# Tuning a nanobody against a DUF6310 domain-containing protein

Target, a DUF6310 domain-containing protein from Cystobacterineae: MPHAGGANAHNKCADRIKNNSFPGWDVLVNGKQFDALVLATRTLWKVKTDDFDIHSPRSQAFFAKVKLPEIRREAKLAAQCGYNFVVGVKSAAHKAALEKLDKTLTIVVMNWC

Starting nanobody: QVQLVESGGGLVQAGGSLRLSCAASGFTFDDYNVHWYRQAPGKEREWVAAIFKNSDTTHYADSVKGRFTISRDNAKNTVYLQMNSLKPEDTAVYYCNVLSYENDPDYDDYWGQGTQVTVSS

The predicted pose of the binder on its target:
């Protein structure tokens, strides 16, 4: 399905994922929308393009903590359907904040973004 | 450095069995999802099976479900694909694969060299 809503920067980041099988499209898996699919490695992506680094460290920790349950739900759904799951973020600080909370997540800094 | 080595391929008659192995070095399998793919001559690489980290949950392509079993031995850092009731259409080079972003914020995936399975009719 074509990207629905979202900022142009968000969609560009998702479309530029290496080997993205459906650039310009979101992927629906059991009613949940993912930002990209790489068929060659059976990988679903969620892309987070928030300007994480502009926030104070306290706000950063809060933001990561508040977003974590949804990310975990998406990861569980991908795994239940037999897909790898990756969260794309814009900065190393965002990656570190999420990894501190859950080391089982695969977080990639999207340097093309 | 990460390395994956497949083994256990060979020639077998239809209805027979083979067990493939994927041995890893440079990392531990228990932290990664491990997938098997296969590629027949002139065809696109096809997903076969996966075993997922944390829960050892397994998934299979419809074409192999009930005949193939994927398993993991973390003590040997090895993943296996037990292939039973083999058919000529299972003939392919079989590859194991993990997805890892350890070394590169862009992204990495690791593949073995493959092991040939040939099923004669």
């Amino acid at each position: 399905m074509p990207h629905a809503g979202g900022a142009n920067a968000h969609n560009k980041c998702a479309d530029r994922i290496k080997n993205n099988s459906f650039p310009g499209w979101d992927v629906l898996v059991n009613g949940k929308q993912f930002d990209a699919l790489v068929l060659a490695t059976r990988t679903l992506w969620k892309v987070k393009t928030d300007d994480f680094d502009i926030h104070s460290p306290r706000s950063q920790a809060f933001f990561a903590k508040v977003k974590l349950p949804e990310i975990r739900r998406e990861a569980k759904l991908a795994a239940q359907c037999g897909y790898n799951f990756v969260v794309g973020v814009k900065s190393a600080a965002h990656k570190a904040a999420l990894e501190k909370l859950d080391k089982t997540l695969t977080i990639v800094v999207m340097n093309w973004c | 450095q990460v390395q994956l080595v497949e083994s256990g391929g060979g020639l077998v008659q239809a209805g027979g069995s083979l067990r493939l192995s994927c041995a890893a070095s440079g990392f531990t399998f228990d932290d990664y999802n491990v997938h098997w793919y296969r590629q027949a001559p002139g065809k696109e690489r096809e997903w076969v099976a996966a075993i997922f980290k944390n829960s050892d949950t397994t998934h299979y392509a419809d074409s192999v479900k009930g005949r193939f079993t994927i398993s993991r031995d973390n003590a040997k850092n090895t993943v296996y694909l037990q292939m039973n009731s083999l058919k000529p259409e299972d003939t392919a080079v079989y590859y194991c694969n993990v997805l890892s972003y350890e070394n590169d914020p862009d992204y990495d995936d690791y593949w073995g060299q493959g092991t040939q399975v040939t099923v004669s009719s």

The site spans a helix end, strands and loops. The binder's CDR2 meets target A79, Q80, G82, Y83 and T104, while CDR1 hydrogen-bonds to target N84. CDR3 covers target T41, T43, V86, T106 and V108, and the framework touches target A40 and R42.

All structures and outcomes here are computed, not measured. Numbering is sequential along each chain, with no antibody scheme. Substitutions are always in the binder, and each variant is built on the baseline, the best design so far.

## F52->I/K53->G/D109->Y

The modeled change is F52->I/K53->G/D109->Y, and it appears to impair binding severely. In the baseline, binder F52 rests on target A79, G82 and Y83, K53 hydrogen-bonds to the target T104 backbone, and D109 touches target T41. The variant has no reliable pose, so the cause is unclear.

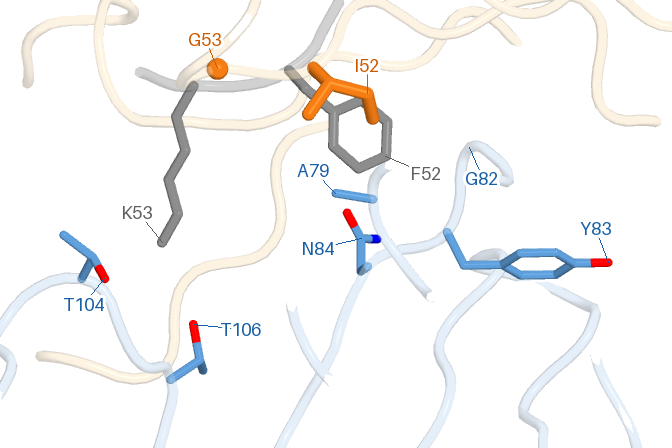
F52->I/K53->G near target A79, G82, Y83 and T104, with old side chains gray, new ones orange and target residues blue. Dashes in these pictures mark polar contacts in a single prediction; some don't hold up in repeat predictions, and the text doesn't count them.

## K53->S/Y101->M/D106->N

The binder is modified through K53->S/Y101->M/D106->N, and its predicted affinity falls. Methionine keeps the packing on target V86, T106 and V108, and position 106 loses only a glancing contact with target W112. Serine drops the bond to target T104, plausibly because it is too short.

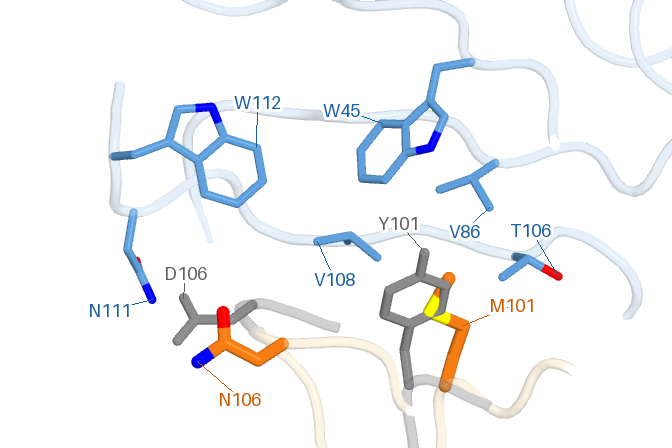
Y101->M/D106->N near target V86, T106, V108 and W112.

## N33->D/L99->M/Y101->D

In the N33->D/L99->M/Y101->D variant, the computed interaction is much weaker, with no dependable pose. Binder N33 and L99 normally meet target N84, and Y101 covers target V86 and V108. Placing a carboxylate against those valines may be costly, though it is not tested alone.

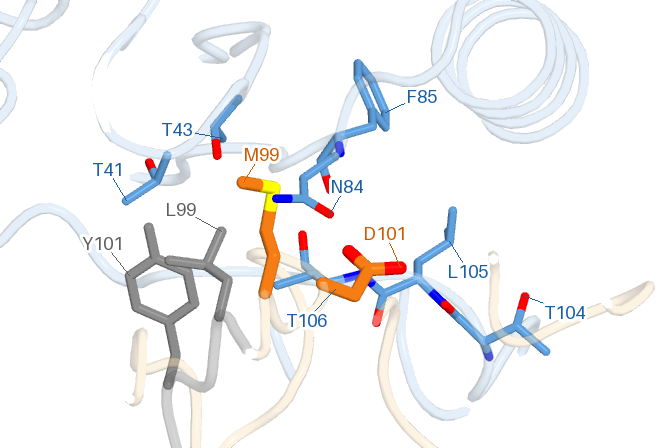
L99->M/Y101->D laid onto the baseline pose, near target T43, N84 and T106.

## H59->R/D106->M

With H59->R/D106->M in place, predicted binding is about the same, and the baseline stays. Arginine moves a backbone hydrogen bond from target A79 to Q80 and keeps the packing on target Q80 and G82. Methionine finds no lasting partner.

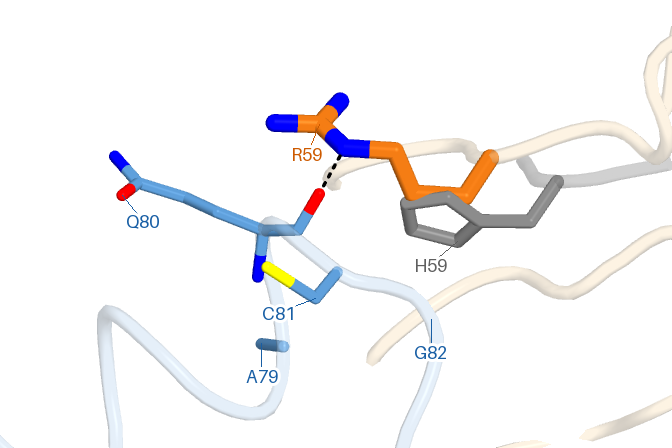
H59->R beside target A79, Q80 and G82.

## T57->Y/L99->V

If the binder takes on T57->Y/L99->V, its engagement is expected to improve, making this the new baseline. Tyrosine reaches target A79, whereas threonine has no stable contact. The smaller valine leaves target T43 and N84 for T41. Added helix coverage or an easier fit at 99 could outweigh the lost bond between binder Y37 and target A40.

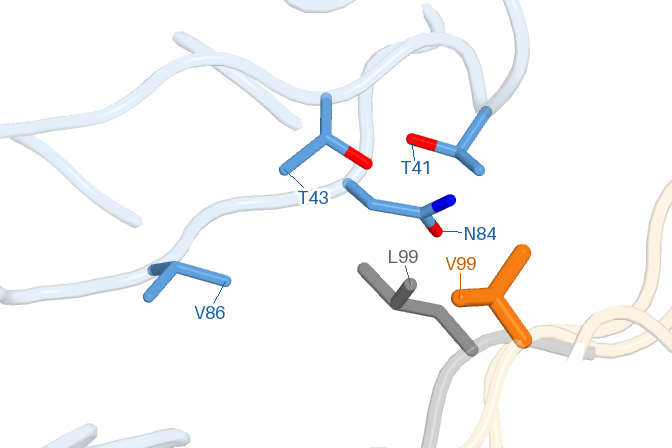
L99->V among target T41, T43 and N84.

## F29->L/D104->A

The prediction for F29->L/D104->A is that it helps binding, so both carry forward. Position 29 has no steady target contact either way. Alanine gives up a salt bridge to target K95 and a bond to the target V109 backbone, which hardly explains a gain. The benefit may lie in CDR2, where binder N54 now bonds to the target K103 backbone and K53 switches from the backbone of target T104 to that of L105.

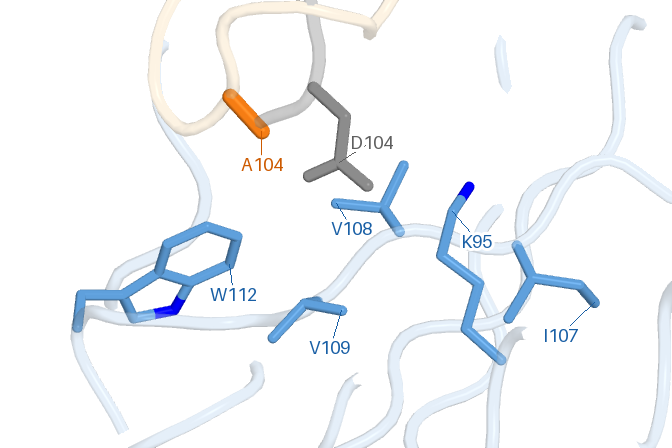
D104->A near target K95, V108 and V109.

## Y101->I/A104->K/Y107->F

Modeling Y101->I/A104->K/Y107->F suggests a large loss of binding. Isoleucine still packs on the strands but cannot hydrogen-bond to target T43. Phenylalanine loses the bond to target N19 and the packing on N19 and T41, while lysine finds no partner. The missing hydroxyls may matter, as may binder N54 releasing target K103.

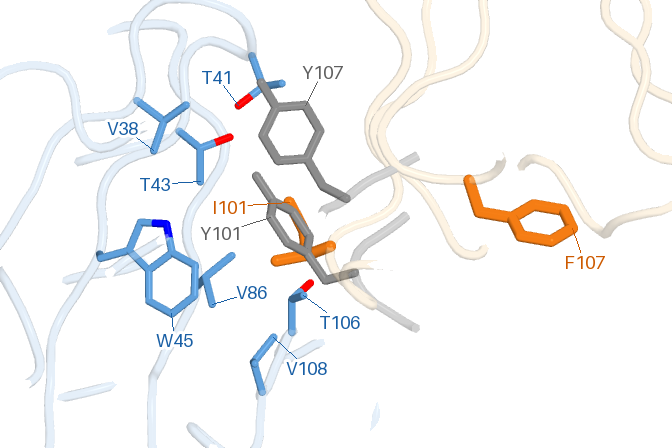
Y101->I/Y107->F near target T41, T43, V86 and V108.

## Y57->I/V99->L/A104->D

Through Y57->I/V99->L/A104->D, computed affinity drops sharply. Isoleucine only grazes target A79 and Q80, where tyrosine packs. The other two substitutions are reversions: leucine regains target T43 and N84, but aspartate does not recover its salt bridge. Binder K53 also slips from the target L105 backbone back to T104, possibly a poorer seating of CDR2.

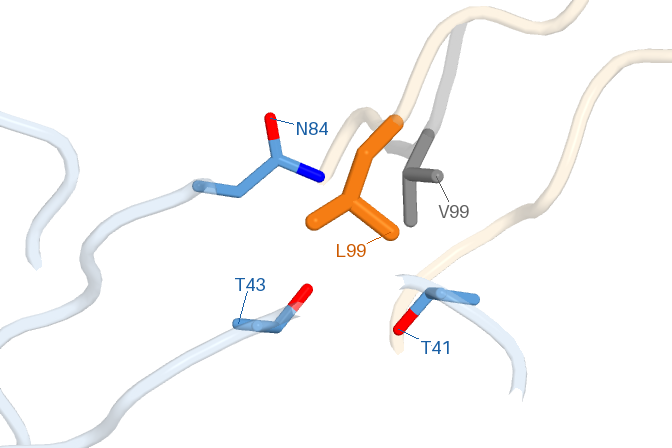
V99->L among target T41, T43 and N84.

## Y101->Q/D106->E

In the Y101->Q/D106->E variant, the predicted interaction is preserved, and the baseline stays. Glutamine lies on target V86, T106 and V108, and glutamate keeps the salt bridge to target K18. An aromatic ring at 101 therefore seems dispensable here.

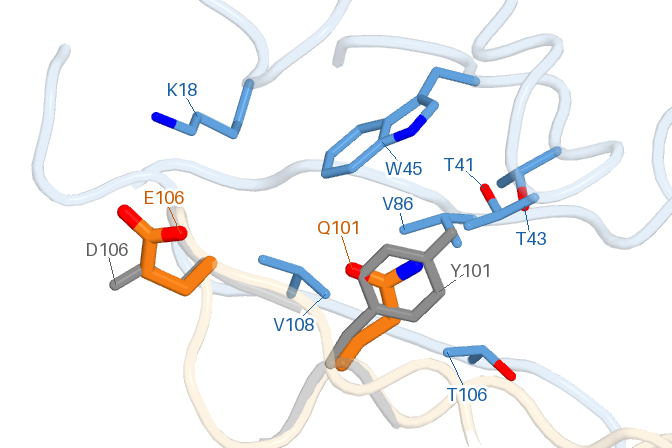
Y101->Q/D106->E near target K18, V86, T106 and V108.

## K53->H/Y57->R/P105->Y

With K53->H/Y57->R/P105->Y in place, modeled binding is far weaker than the baseline's. Histidine bonds to the backbone of target T104 instead of L105, and tyrosine at 105 trades target W112 for N111. Arginine keeps the helix contacts but brings its positive charge close to target K76, a likely penalty.

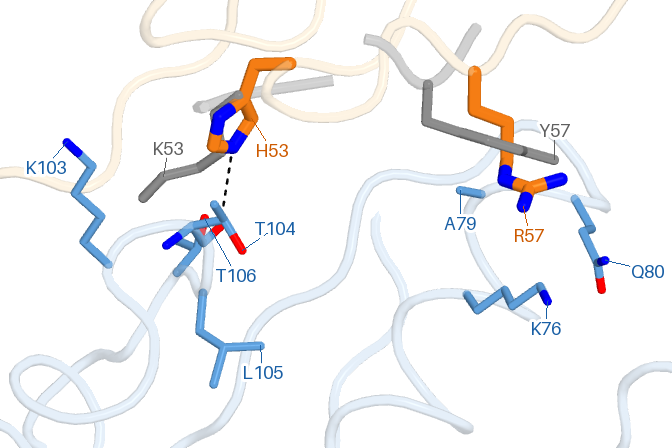
K53->H/Y57->R near target K76, A79, T104 and L105.

## N54->W/Y101->I/P105->F

If the binder takes on N54->W/Y101->I/P105->F, engagement is expected to suffer badly. Tryptophan still touches target K103 but loses the backbone bond, and isoleucine only skims the strands. Phenylalanine covers target N111 and W112, apparently without compensating.

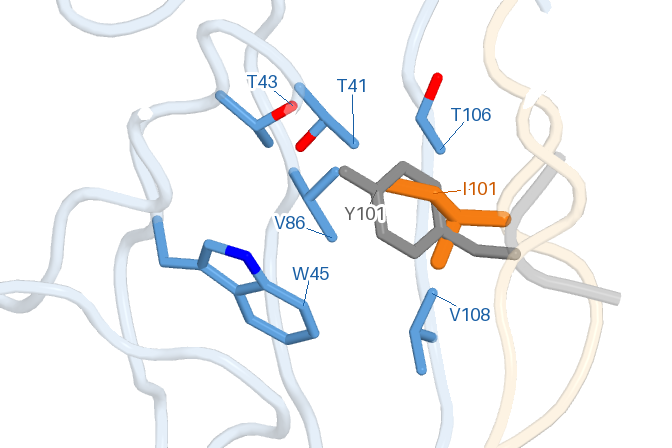
Y101->I over target T43, V86, T106 and V108.

## F52->I/S100->D/E102->R

F52->I/S100->D/E102->R seems to help predicted binding and becomes the baseline. Position 52 moves from target A79 and G82 to T104, which binder Y57 now also meets. In the framework, Y37 gains packing on target R42 and W47 on target C81, although binder N33 loses its bond to target N84.

Binder D100 and R102 make no steady target contact but could influence loop shape, so the credit cannot be divided. F52->I is also part of the first, much poorer variant, so a losing combination need not condemn each member.

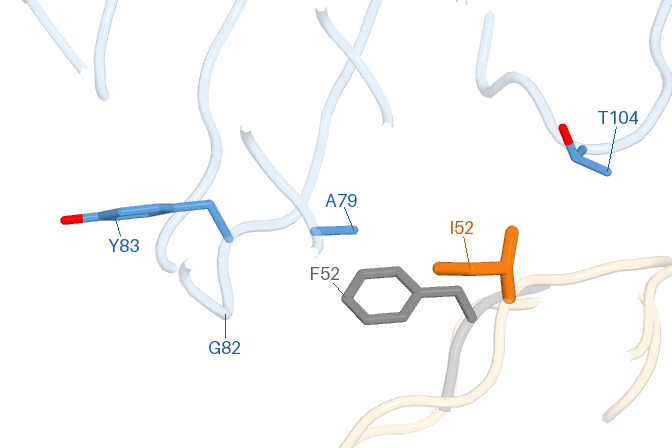
F52->I near target A79, G82, Y83 and T104.

## H59->F/A104->W

The modeled pair H59->F/A104->W appears to leave binding about unchanged and is not kept. Phenylalanine adds target K76 to the helix contacts, and tryptophan spreads over target I17, K18, W45, V108 and W112. Binder P105 and Y107 lose some packing, which may cancel the gain.

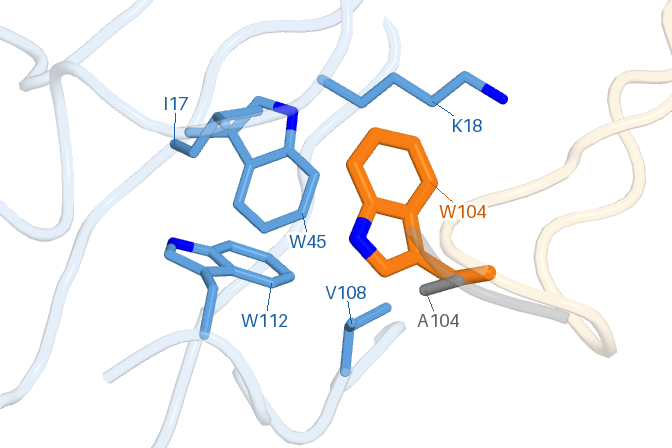
A104->W among target I17, K18, W45, V108 and W112.

## S55->Y/D106->P

The binder is altered through S55->Y/D106->P, and predicted affinity falls steeply. Tyrosine reaches target K76 and A79, whereas serine only brushes target T104. Proline removes the salt bridge to target K18 and restricts the backbone. Either could drive the accompanying pose shift, which takes binder W47 off target C81 and G82.

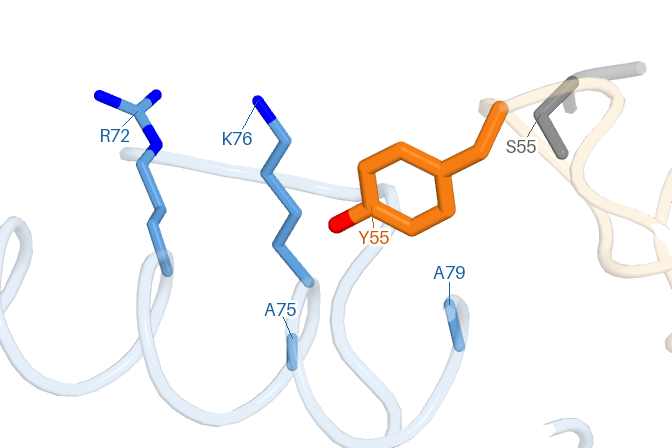
S55->Y near target K76 and A79, with the old binder laid onto the new pose.

## K53->E/Y107->H

In the K53->E/Y107->H variant, the computed interaction is greatly weakened, and no trustworthy pose emerges. In the baseline, binder K53 holds target T104 and L105, while Y107 holds target N19, V38 and T41. Glutamate cannot donate a hydrogen bond to a backbone carbonyl, and histidine lacks tyrosine's reach, so both patches may suffer.

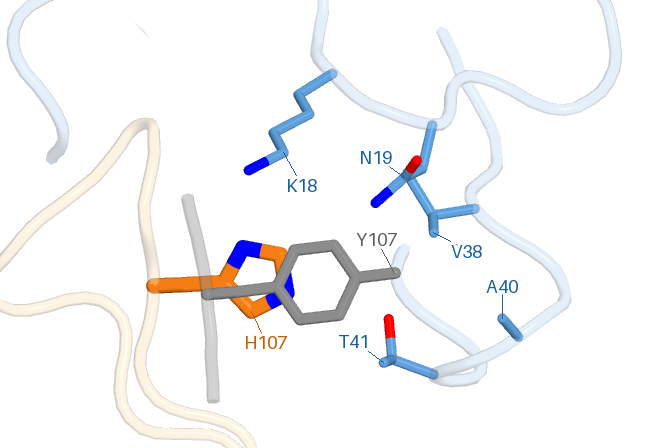
Y107->H near target N19, V38 and T41.

## K53->S/Y107->N

With K53->S/Y107->N in place, predicted binding is much weaker than the baseline's. Neither shorter side chain keeps a stable contact, and the pose shifts. Polarity alone is apparently not enough for this pair of positions.

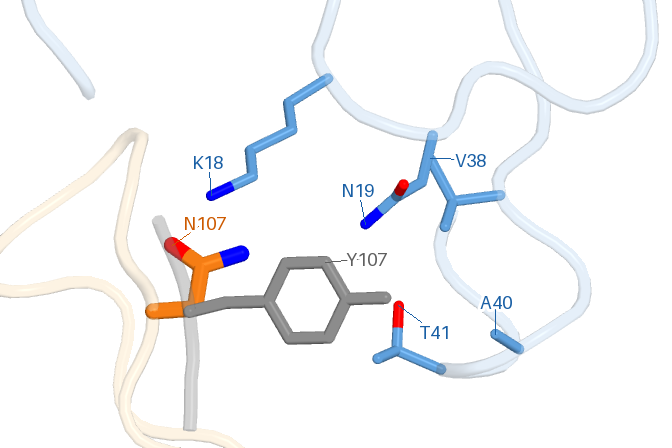
Y107->N near target N19, V38 and T41.

## K53->Y/H59->F/Y107->S

If the binder takes on K53->Y/H59->F/Y107->S, engagement is expected to be heavily impaired. There is no reliable pose to inspect. Since H59->F is tolerated alongside A104->W, suspicion falls mainly on positions 53 and 107.

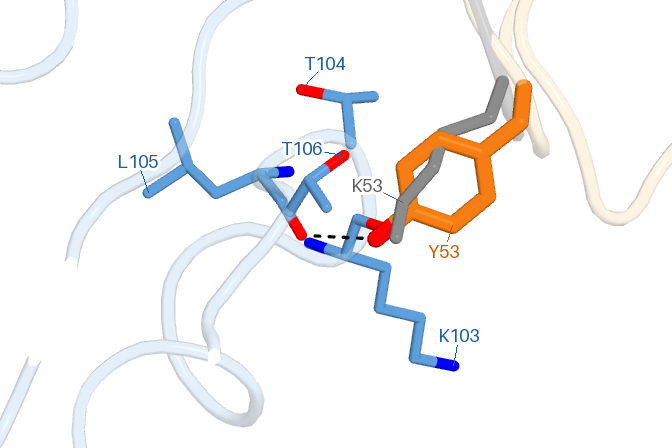
K53->Y near target K103, T104, L105 and T106.

## The resulting design

The best design carries F29->L/F52->I/T57->Y/L99->V/S100->D/E102->R/D104->A. It is predicted to bind far better than the start, with a confidently modeled interface.

Final sequence: QVQLVESGGGLVQAGGSLRLSCAASGFTLDDYNVHWYRQAPGKEREWVAAIIKNSDYTHYADSVKGRFTISRDNAKNTVYLQMNSLKPEDTAVYYCNVVDYRNAPDYDDYWGQGTQVTVSS

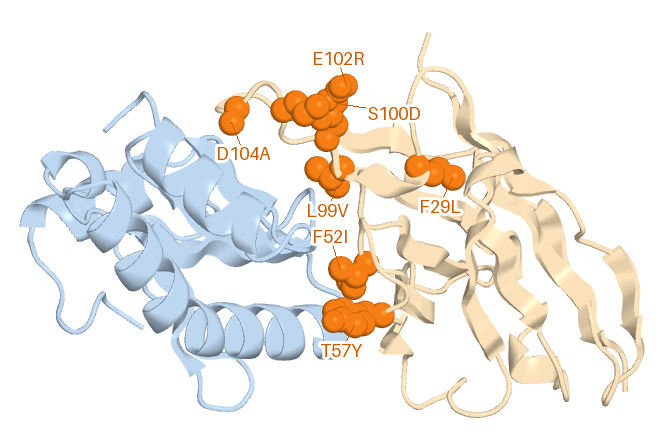
The final complex, with the target pale blue, the binder pale orange and side chains that differ from the start as orange spheres.

## What this target wants from a binder

The predictions favor hydrogen-bond donors in CDR2 that reach exposed backbone: binder K53 to target L105, and N54 to target K103. In CDR3 they favor Y107, which both bonds to target N19 and packs on target V38 and T41. Every variant replacing one of these three fares worse, though none changes it alone.

Around them, the favored binder has Y57 and I52 against target T104, a compact V99 on target T41, and an acid at 106 facing target K18. Position 101 suits tyrosine or glutamine lying across target V86 and its neighbors. Position 104 accepts alanine or tryptophan, and 59 tolerates several side chains against the helix end. Binder H35, Y37 and W47 complete the interface on target N84, R42, C81 and G82.

The predictions argue, always from combined substitutions, against positive charge near target K76, aspartate or isoleucine at binder 101, charge at binder 104, and a bulky 55 paired with proline at 106. They also show no reward for extra bulk that displaces existing contacts.